# Substitutions in a minibinder against a CwlJ-like cell wall hydrolase

The binder covers a surface of the spore germination cell wall hydrolase CwlJ-like protein that spans tyrosine-bearing loops, a strand, and a helix presenting an arginine beside a tryptophan. The binder itself has 74 residues, arranged in three helices and a short C-terminal tail. All structures and binding outcomes here are computed predictions, not experimental measurements.

Target sequence: MPPTKQADVLARTIWGEAGGEAEPEAAMRAVACVVLNRVKRQTYWGKTIAEVCRKPYQFSCWNSGSTRLPAMRAADARTPNFTLACQIAQLAVQDQLPDSTQAATHFYAPKLVAPPRWAQGRASCARIGGHLFFNNIP

Starting binder: DVRREIARMVRDLARKLEEADKAGRPPEAYKIFIASYKALVRFLRRAGRRVSGRLRREAERAFNALAAQYLPNQ

Predicted structure:
């Protein structure tokens, strides 16, 4: 797959998940790391960056009825933090993005949602931006 | 009775997801969710204008809440 397609999908994904945070760079980088870690696992999550990002109901910004989806599709160079998302995505697809998450494959935003069933009773491995990250989910 | 059928789909999905969660089978929960979601999409398509925009959004919110609770990261 062309790098620009993989990078574009990743940019829109991390922007949709974290582009509106107060410190969006660290948050978007961390979400990108989770995508890369899922790709490395080569499991039911998907085999490529774009597949992992777009697999139905894997990243809520893409879900049916998501209020973020119109803005994600319209985002361009004038959209706040979208150029930054594109830069992070480019690093990720080029295998140049250091993992800031200790190999996390899961995250959630504790201020926005109750702890998911998979997180209950487990310690997070990182808190980055508004998200808790987990590397110990079976 | 479109509202009742949607409510039944949501309850059935919640039951199945809880069973999969108690069995410790996250990949099975994902399959269950996607099958129910496809069934919802087909039902909404067949019902057409009999489903109000408000009811459609209610159905989507209910499914999204279950996804947030049982499926990996949001």
């Amino acid at each position: 797959m062309p790098p620009t397609k993989q990078a574009d999908v990743l940019a829109r994904t991390i922007w949709g998940e974290a582009g509106g945070e107060a410190e969006p760079e660290a948050a978007m980088r961390a979400v990108a790391c989770v995508v890369l870690n899922r790709v490395k696992r080569q499991t039911y999550w998907g085999k490529t960056i774009a597949e992992v990002c777009r697999k139905p109901y894997q990243f809520s910004c893409w879900n049916s009825g998501s209020t973020r989806l119109p803005a994600m599709r319209a985002a361009d160079a004038r959209t706040p933090n979208f150029t930054l998302a594109c830069q992070i995505a480019q690093l990720a697809v080029q295998d140049q993005l250091p993992d800031s998450t200790q190999a996390a494959t899961h995250f959630y935003a504790p201020k926005l949602v109750a702890p998911p069933r998979w997180a209950q009773g487990r310690a997070s491995c990182a808190r980055i931006g508004g998200h808790l990250f987990f590397n110990n989910i079976p | 009775d479109v509202r009742r059928e949607i409510a039944r789909m949501v309850r059935d999905l919640a039951r199945k997801l809880e069973e999969a969660d108690k069995a410790g089978r996250p990949p099975e929960a994902y399959k269950i969710f996607i099958a129910s979601y496809k069934a919802l999409v087909r039902f909404l398509r067949r019902a057409g204008r009999r489903v109000s925009g408000r009811l459609r959004r209610e159905a989507e919110r209910a499914f999204n809440a279950l996804a947030a609770q049982y499926l990996p990261n949001q």

Binder helix 2 lies against target Y44 and K55 to Y57. Helices 1 and 3 meet target R117, and the tail reaches target H106 and F107. Substitutions always refer to the binder, and each design is compared with the baseline, the best design so far.

## Design 1: Y37->F

Binder Y37, in helix 2, rests against target Y57. Y37->F is predicted to be binding-neutral. F37 keeps that contact, suggesting that the hydroxyl contributes little. The starting binder remains the baseline.

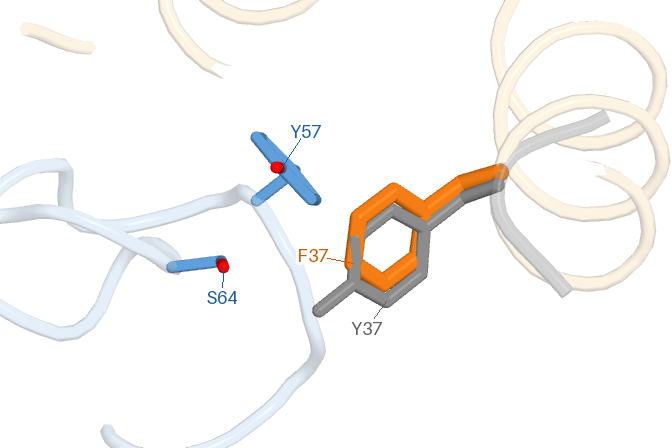
Y37->F is drawn with target Y57 and S64, with the old side chain gray, the new one orange and target residues blue. Each close-up shows one of several predicted models, with close polar atoms joined by dashes; a bond that most other predictions lack is treated as absent in the text.

## Design 2: P72->M

Binder P72, in the tail, touches target H106. Status of P72->M: predicted affinity improves over the baseline.

M72 lies against target Y57 and S60, and its backbone hydrogen-bonds to target W118. Binder L71 and N73 gain backbone hydrogen bonds to target Q58, although binder D21, E60 and N64 lose polar contacts. Removing the proline ring probably lets the tail settle differently, while methionine supplies a long, adaptable nonpolar group. M72 is carried forward.

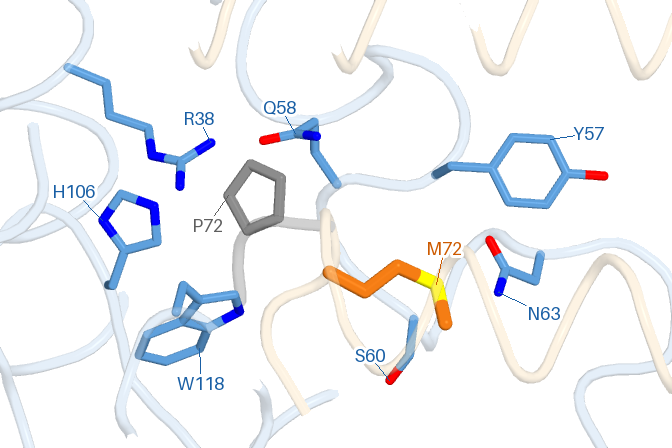
P72->M is drawn with target residues including Y57, Q58, S60, H106 and W118.

## Design 3: P26->G

Binder P26, early in helix 2, contacts target Y44 and P138. The binder carrying P26->G is predicted to outperform the baseline. G26 only grazes those residues, so the contacts do not explain the gain, though glycine may ease the fit of the helix end. G26 joins the baseline.

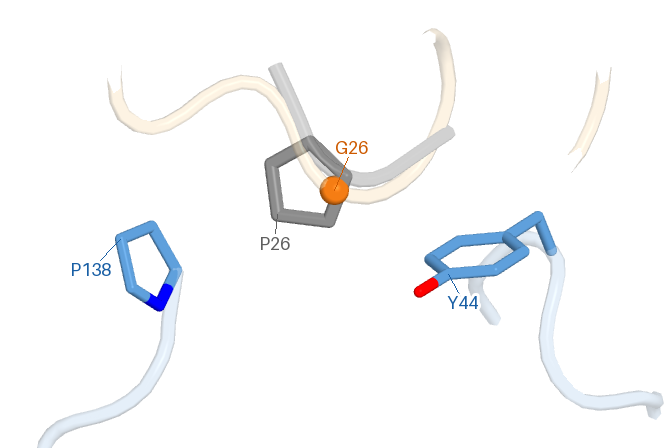
P26->G is drawn with target Y44 and P138.

## Design 4: Y30->A

Binder Y30, in helix 2, nestles among target Y44, K55, P56 and Q58 and hydrogen-bonds to the P56 backbone. The Y30->A change severely hurts predicted binding. A30 reaches only target Y44. A methyl group apparently cannot replace the broad ring surface and its hydroxyl, and Y30 stays.

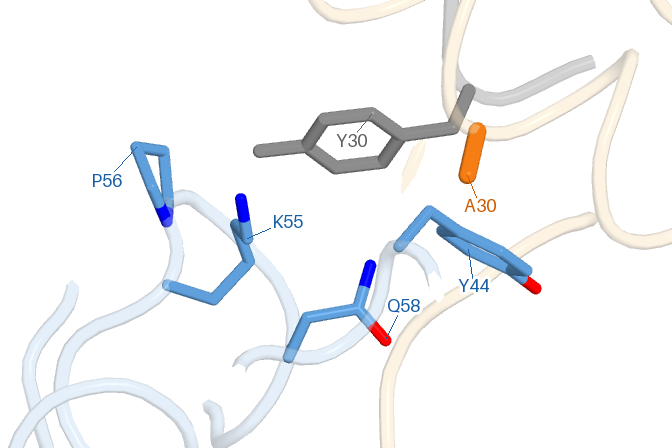
Y30->A is drawn with target Y44, K55, P56 and Q58.

## Design 5: Y70->T

Binder Y70, in helix 3, lies against target R117. Y70->T yields a binder expected to grip the target far less firmly than the baseline does.

T70 hardly reaches target R117 or W118. Target R117 also loses its salt bridge to binder E18 and its contacts with the side chain of binder Q69. The ring may hold the arginine in place for these partners, perhaps through cation–π attraction. Y70 stays.

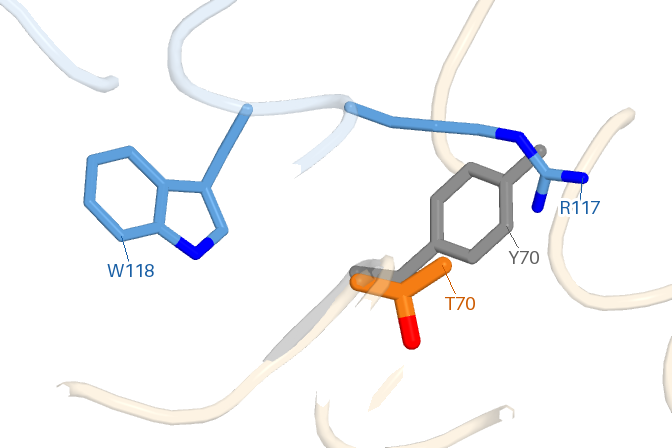
Y70->T is drawn with target R117 and W118.

## Design 6: Y70->W

Binder Y70, against target R117, now becomes a larger aromatic residue. The computed binding outlook for Y70->W is strongly negative. W70 still touches the arginine, but binder Q69 loses hydrogen bonds to the backbone of target R117 and W118. The bulkier indole plausibly disturbs this neighboring pairing, and the substitution is dropped.

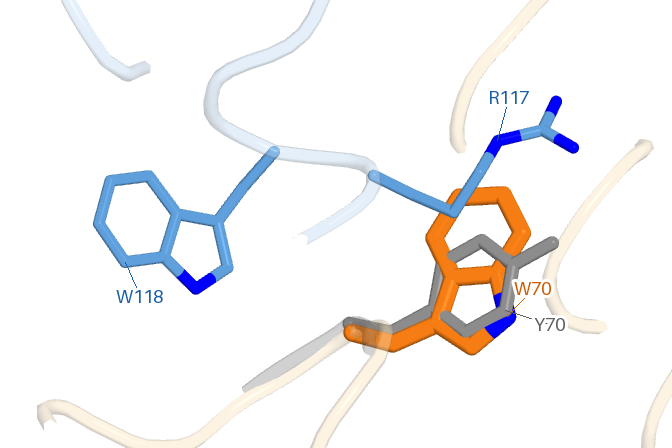
Y70->W is drawn with target R117 and W118.

## Design 7: M72->V

Binder M72 contacts target Y57 and S60, with a backbone hydrogen bond to target W118. M72->V is a predicted loss for binding.

V72 keeps those partners, but binder N73 leaves target F59, and the binder Q69 side chain loses its hydrogen bond to target R117. Short, β-branched valine may shift the tail. M72 stays.

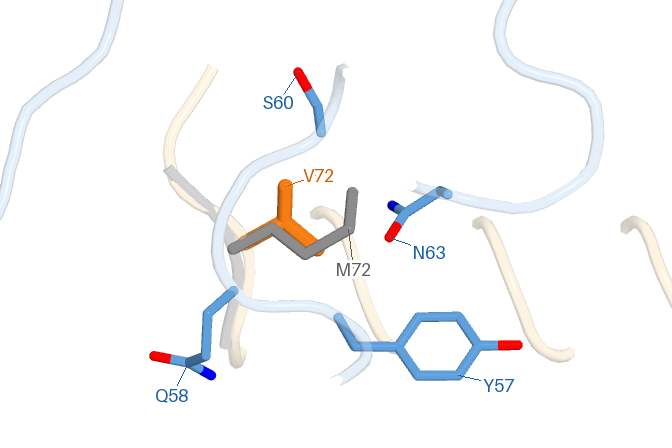
M72->V is drawn with target Y57, Q58, S60 and N63.

## Design 8: M72->P

Binder M72, which meets target Y57, S60 and W118, reverts to the starting residue. Status of M72->P: modelled affinity falls below the baseline. P72 gives up those partners and returns to target H106. This supports the inference that proline holds the tail in a less favorable arrangement, even with binder G26 present. The baseline is unchanged.

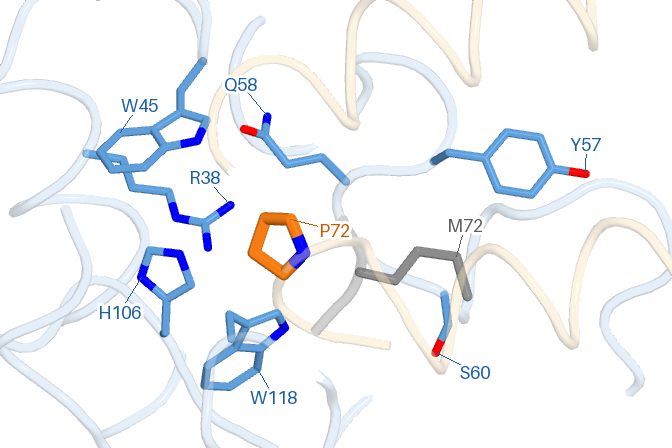
M72->P is drawn with target residues including Y57, S60, H106 and W118.

## Design 9: Y70->F

Binder Y70, alongside target R117, loses only its hydroxyl. The binder carrying Y70->F matches the baseline in predicted binding.

F70 still lies against the arginine, and binder Q69 keeps its hydrogen bonds despite losing its packing against target R117. Taken with threonine and tryptophan, this suggests that a six-membered aromatic ring is what fits here. The baseline keeps Y70.

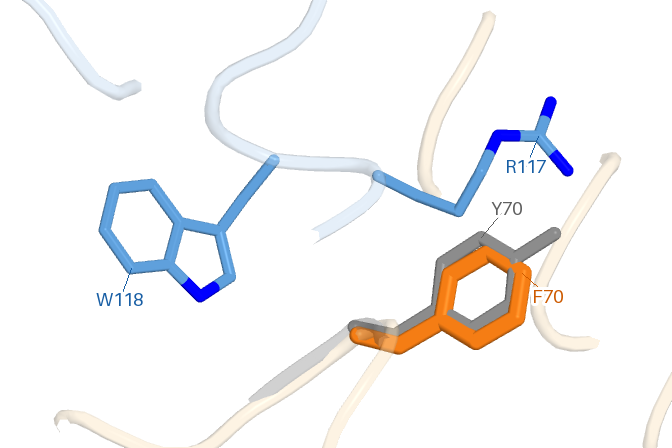
Y70->F is drawn with target R117 and W118.

## Design 10: Y70->R

Binder Y70 trades the neutral ring touching target R117 for a positively charged side chain. The Y70->R change greatly hurts modelled binding. R70 contacts the target arginine, bringing like charges together, and binder Q69 loses hydrogen bonds to target R117 and W118. Repulsion probably adds to the cost of removing the ring. Y70 stays.

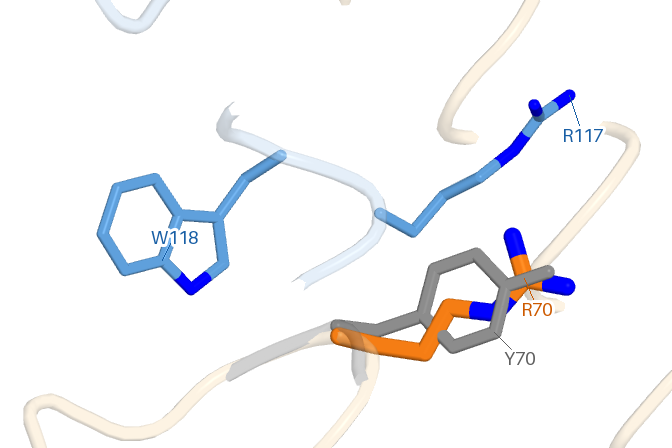
Y70->R is drawn with target R117 and W118.

## Design 11: E18->D

Binder E18, in helix 1, forms a salt bridge with target R117. E18->D yields a binder predicted to grip about as firmly as the baseline. The shorter D18 scarcely reaches the arginine, so the bridge seems dispensable when the rest of the interface is intact. E18 is retained.

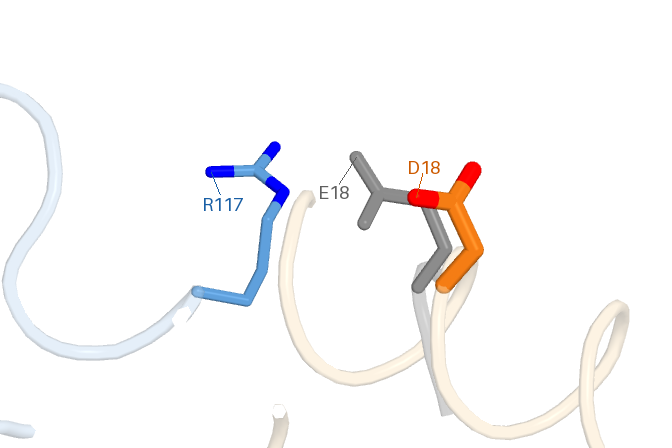
E18->D is drawn with target R117.

## Design 12: E18->N + Y70->E

Binder E18 and Y70 both engage target R117, by salt bridge and ring contact respectively. The predicted binding outlook for E18->N + Y70->E is strongly negative.

N18 makes little contact, while E70 forms its own salt bridge with target R117. Binder Q69 and L71 lose hydrogen bonds to the target. Charge pairing appears to be a poor replacement for the ring, although neither substitution is tested alone. Neither is kept.

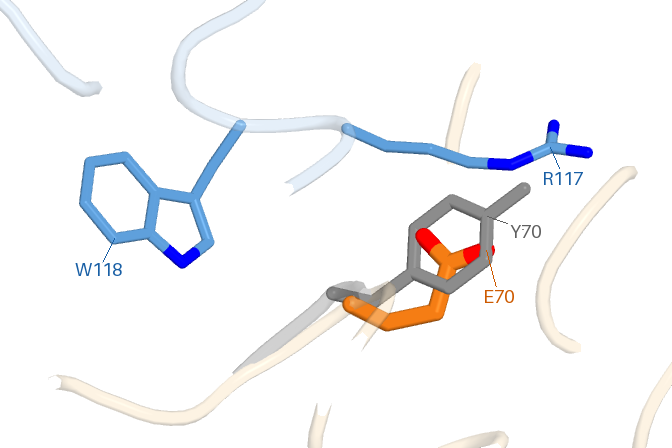
Y70->E is drawn with target R117 and W118.

## Design 13: E18->D + M72->P

Binder E18 pairs with target R117, and binder M72 meets target Y57, S60 and W118. E18->D + M72->P is a large predicted loss for binding.

Here D18 keeps the salt bridge, P72 moves to target R38, Q58 and H106, and binder Q69 loses much of its hold on target R117 and W118. The loss exceeds that of proline alone, so a substitution tolerated singly may carry a cost once the tail shifts. The pair is dropped.

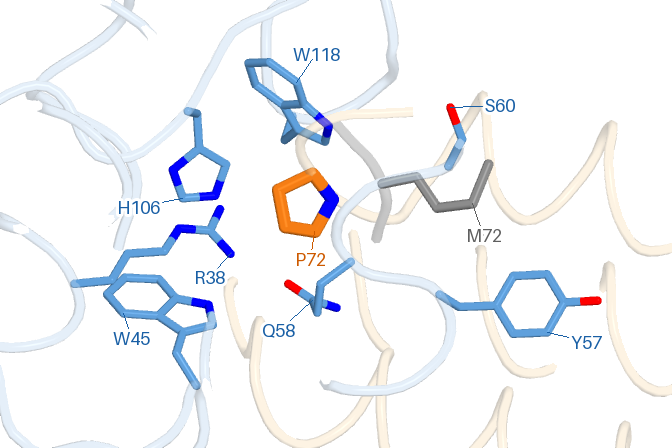
M72->P is drawn with target residues including R38, Y57, Q58 and H106.

## Design 14: Q69->R + M72->P

Binder Q69, in helix 3, touches target R117 and hydrogen-bonds to the backbone of R117 and W118. Binder M72 rests on target Y57 and S60. Status of Q69->R + M72->P: computed affinity falls far below the baseline.

R69 retains a backbone hydrogen bond with target R117 but places a positive charge beside it, while P72 returns to target H106. Since proline alone costs less, R69 probably adds to the loss, perhaps through repulsion. Neither is carried forward.

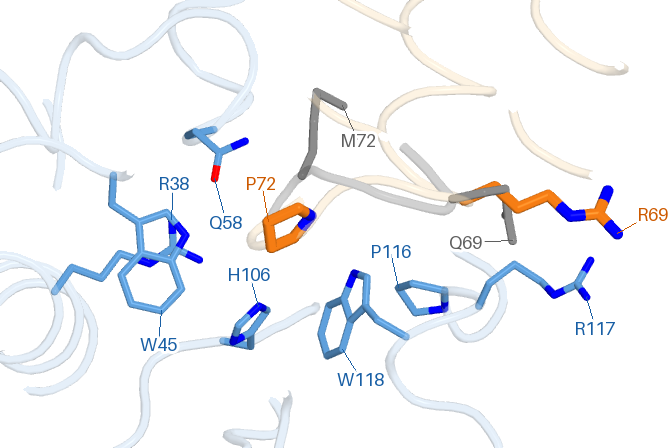
Q69->R + M72->P is drawn with target residues including H106, P116, R117 and W118.

## Design 15: F33->L

Binder F33, in helix 2, sits against target Y57. The binder carrying F33->L is expected to underperform the baseline. L33 still touches that tyrosine, while binder L71 loses its backbone hydrogen bond to target Q58. A flat ring likely complements the tyrosine better than branched leucine does. F33 stays.

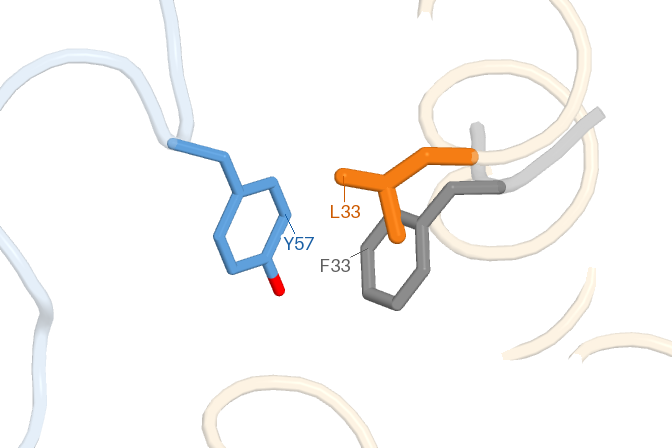
F33->L is drawn with target Y57.

## Design 16: G24->E + P27->E

Binder G24, in the loop before helix 2, just brushes target P138, and binder P27, within that helix, contacts target Y44. The G24->E + P27->E change helps predicted binding.

E24 forms a salt bridge with target R122 and lies against target P138, while E27 keeps the contact with target Y44. The added charge pair is a plausible cause, but the substitutions arrive together and cannot be credited separately. Both join the baseline.

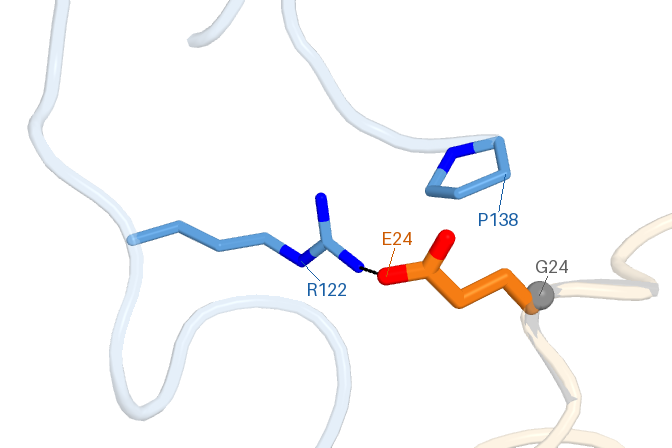
G24->E is drawn with target R122 and P138.

## G24->E + P26->G + P27->E + P72->M

Design 16, which carries these four substitutions, is the best overall. It is predicted to bind far better than the starting binder, and its interface is modelled with confidence.

Final binder: DVRREIARMVRDLARKLEEADKAERGEEAYKIFIASYKALVRFLRRAGRRVSGRLRREAERAFNALAAQYLMNQ

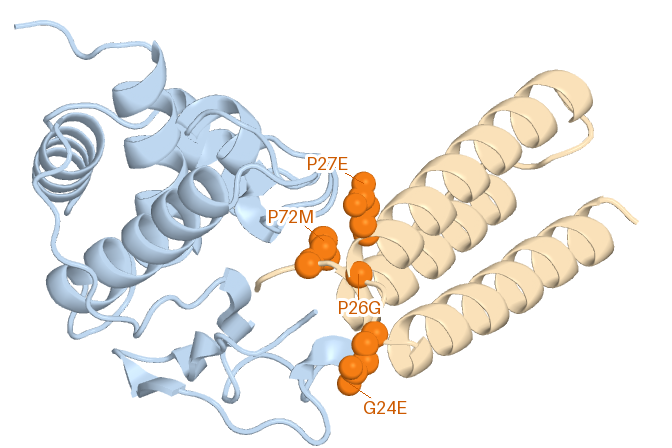
The whole final complex has the target in pale blue and the binder in pale orange, with side chains that differ from the start as orange spheres.

## What this target wants from a binder

The predictions favor aromatic side chains at three binder positions: tyrosine at 30 against target Y44 and P56, phenylalanine at 33 against target Y57, and tyrosine or phenylalanine at 70 against target R117. They also favor keeping the hydrogen bonds of binder Q69 to the target backbone, and methionine at 72, with a tail that pairs with target Q58, S60, F107 and A109. Near the start of helix 2, they prefer glycine at 26 and the glutamate pair at 24 and 27, with E24 facing target R122.

The hydroxyls of binder Y37 and Y70 and the E18 salt bridge each appear dispensable on their own. The predictions argue against alanine at 30, leucine at 33, valine or proline at 72, a small, oversized or charged residue at 70, and positive charge beside target R117.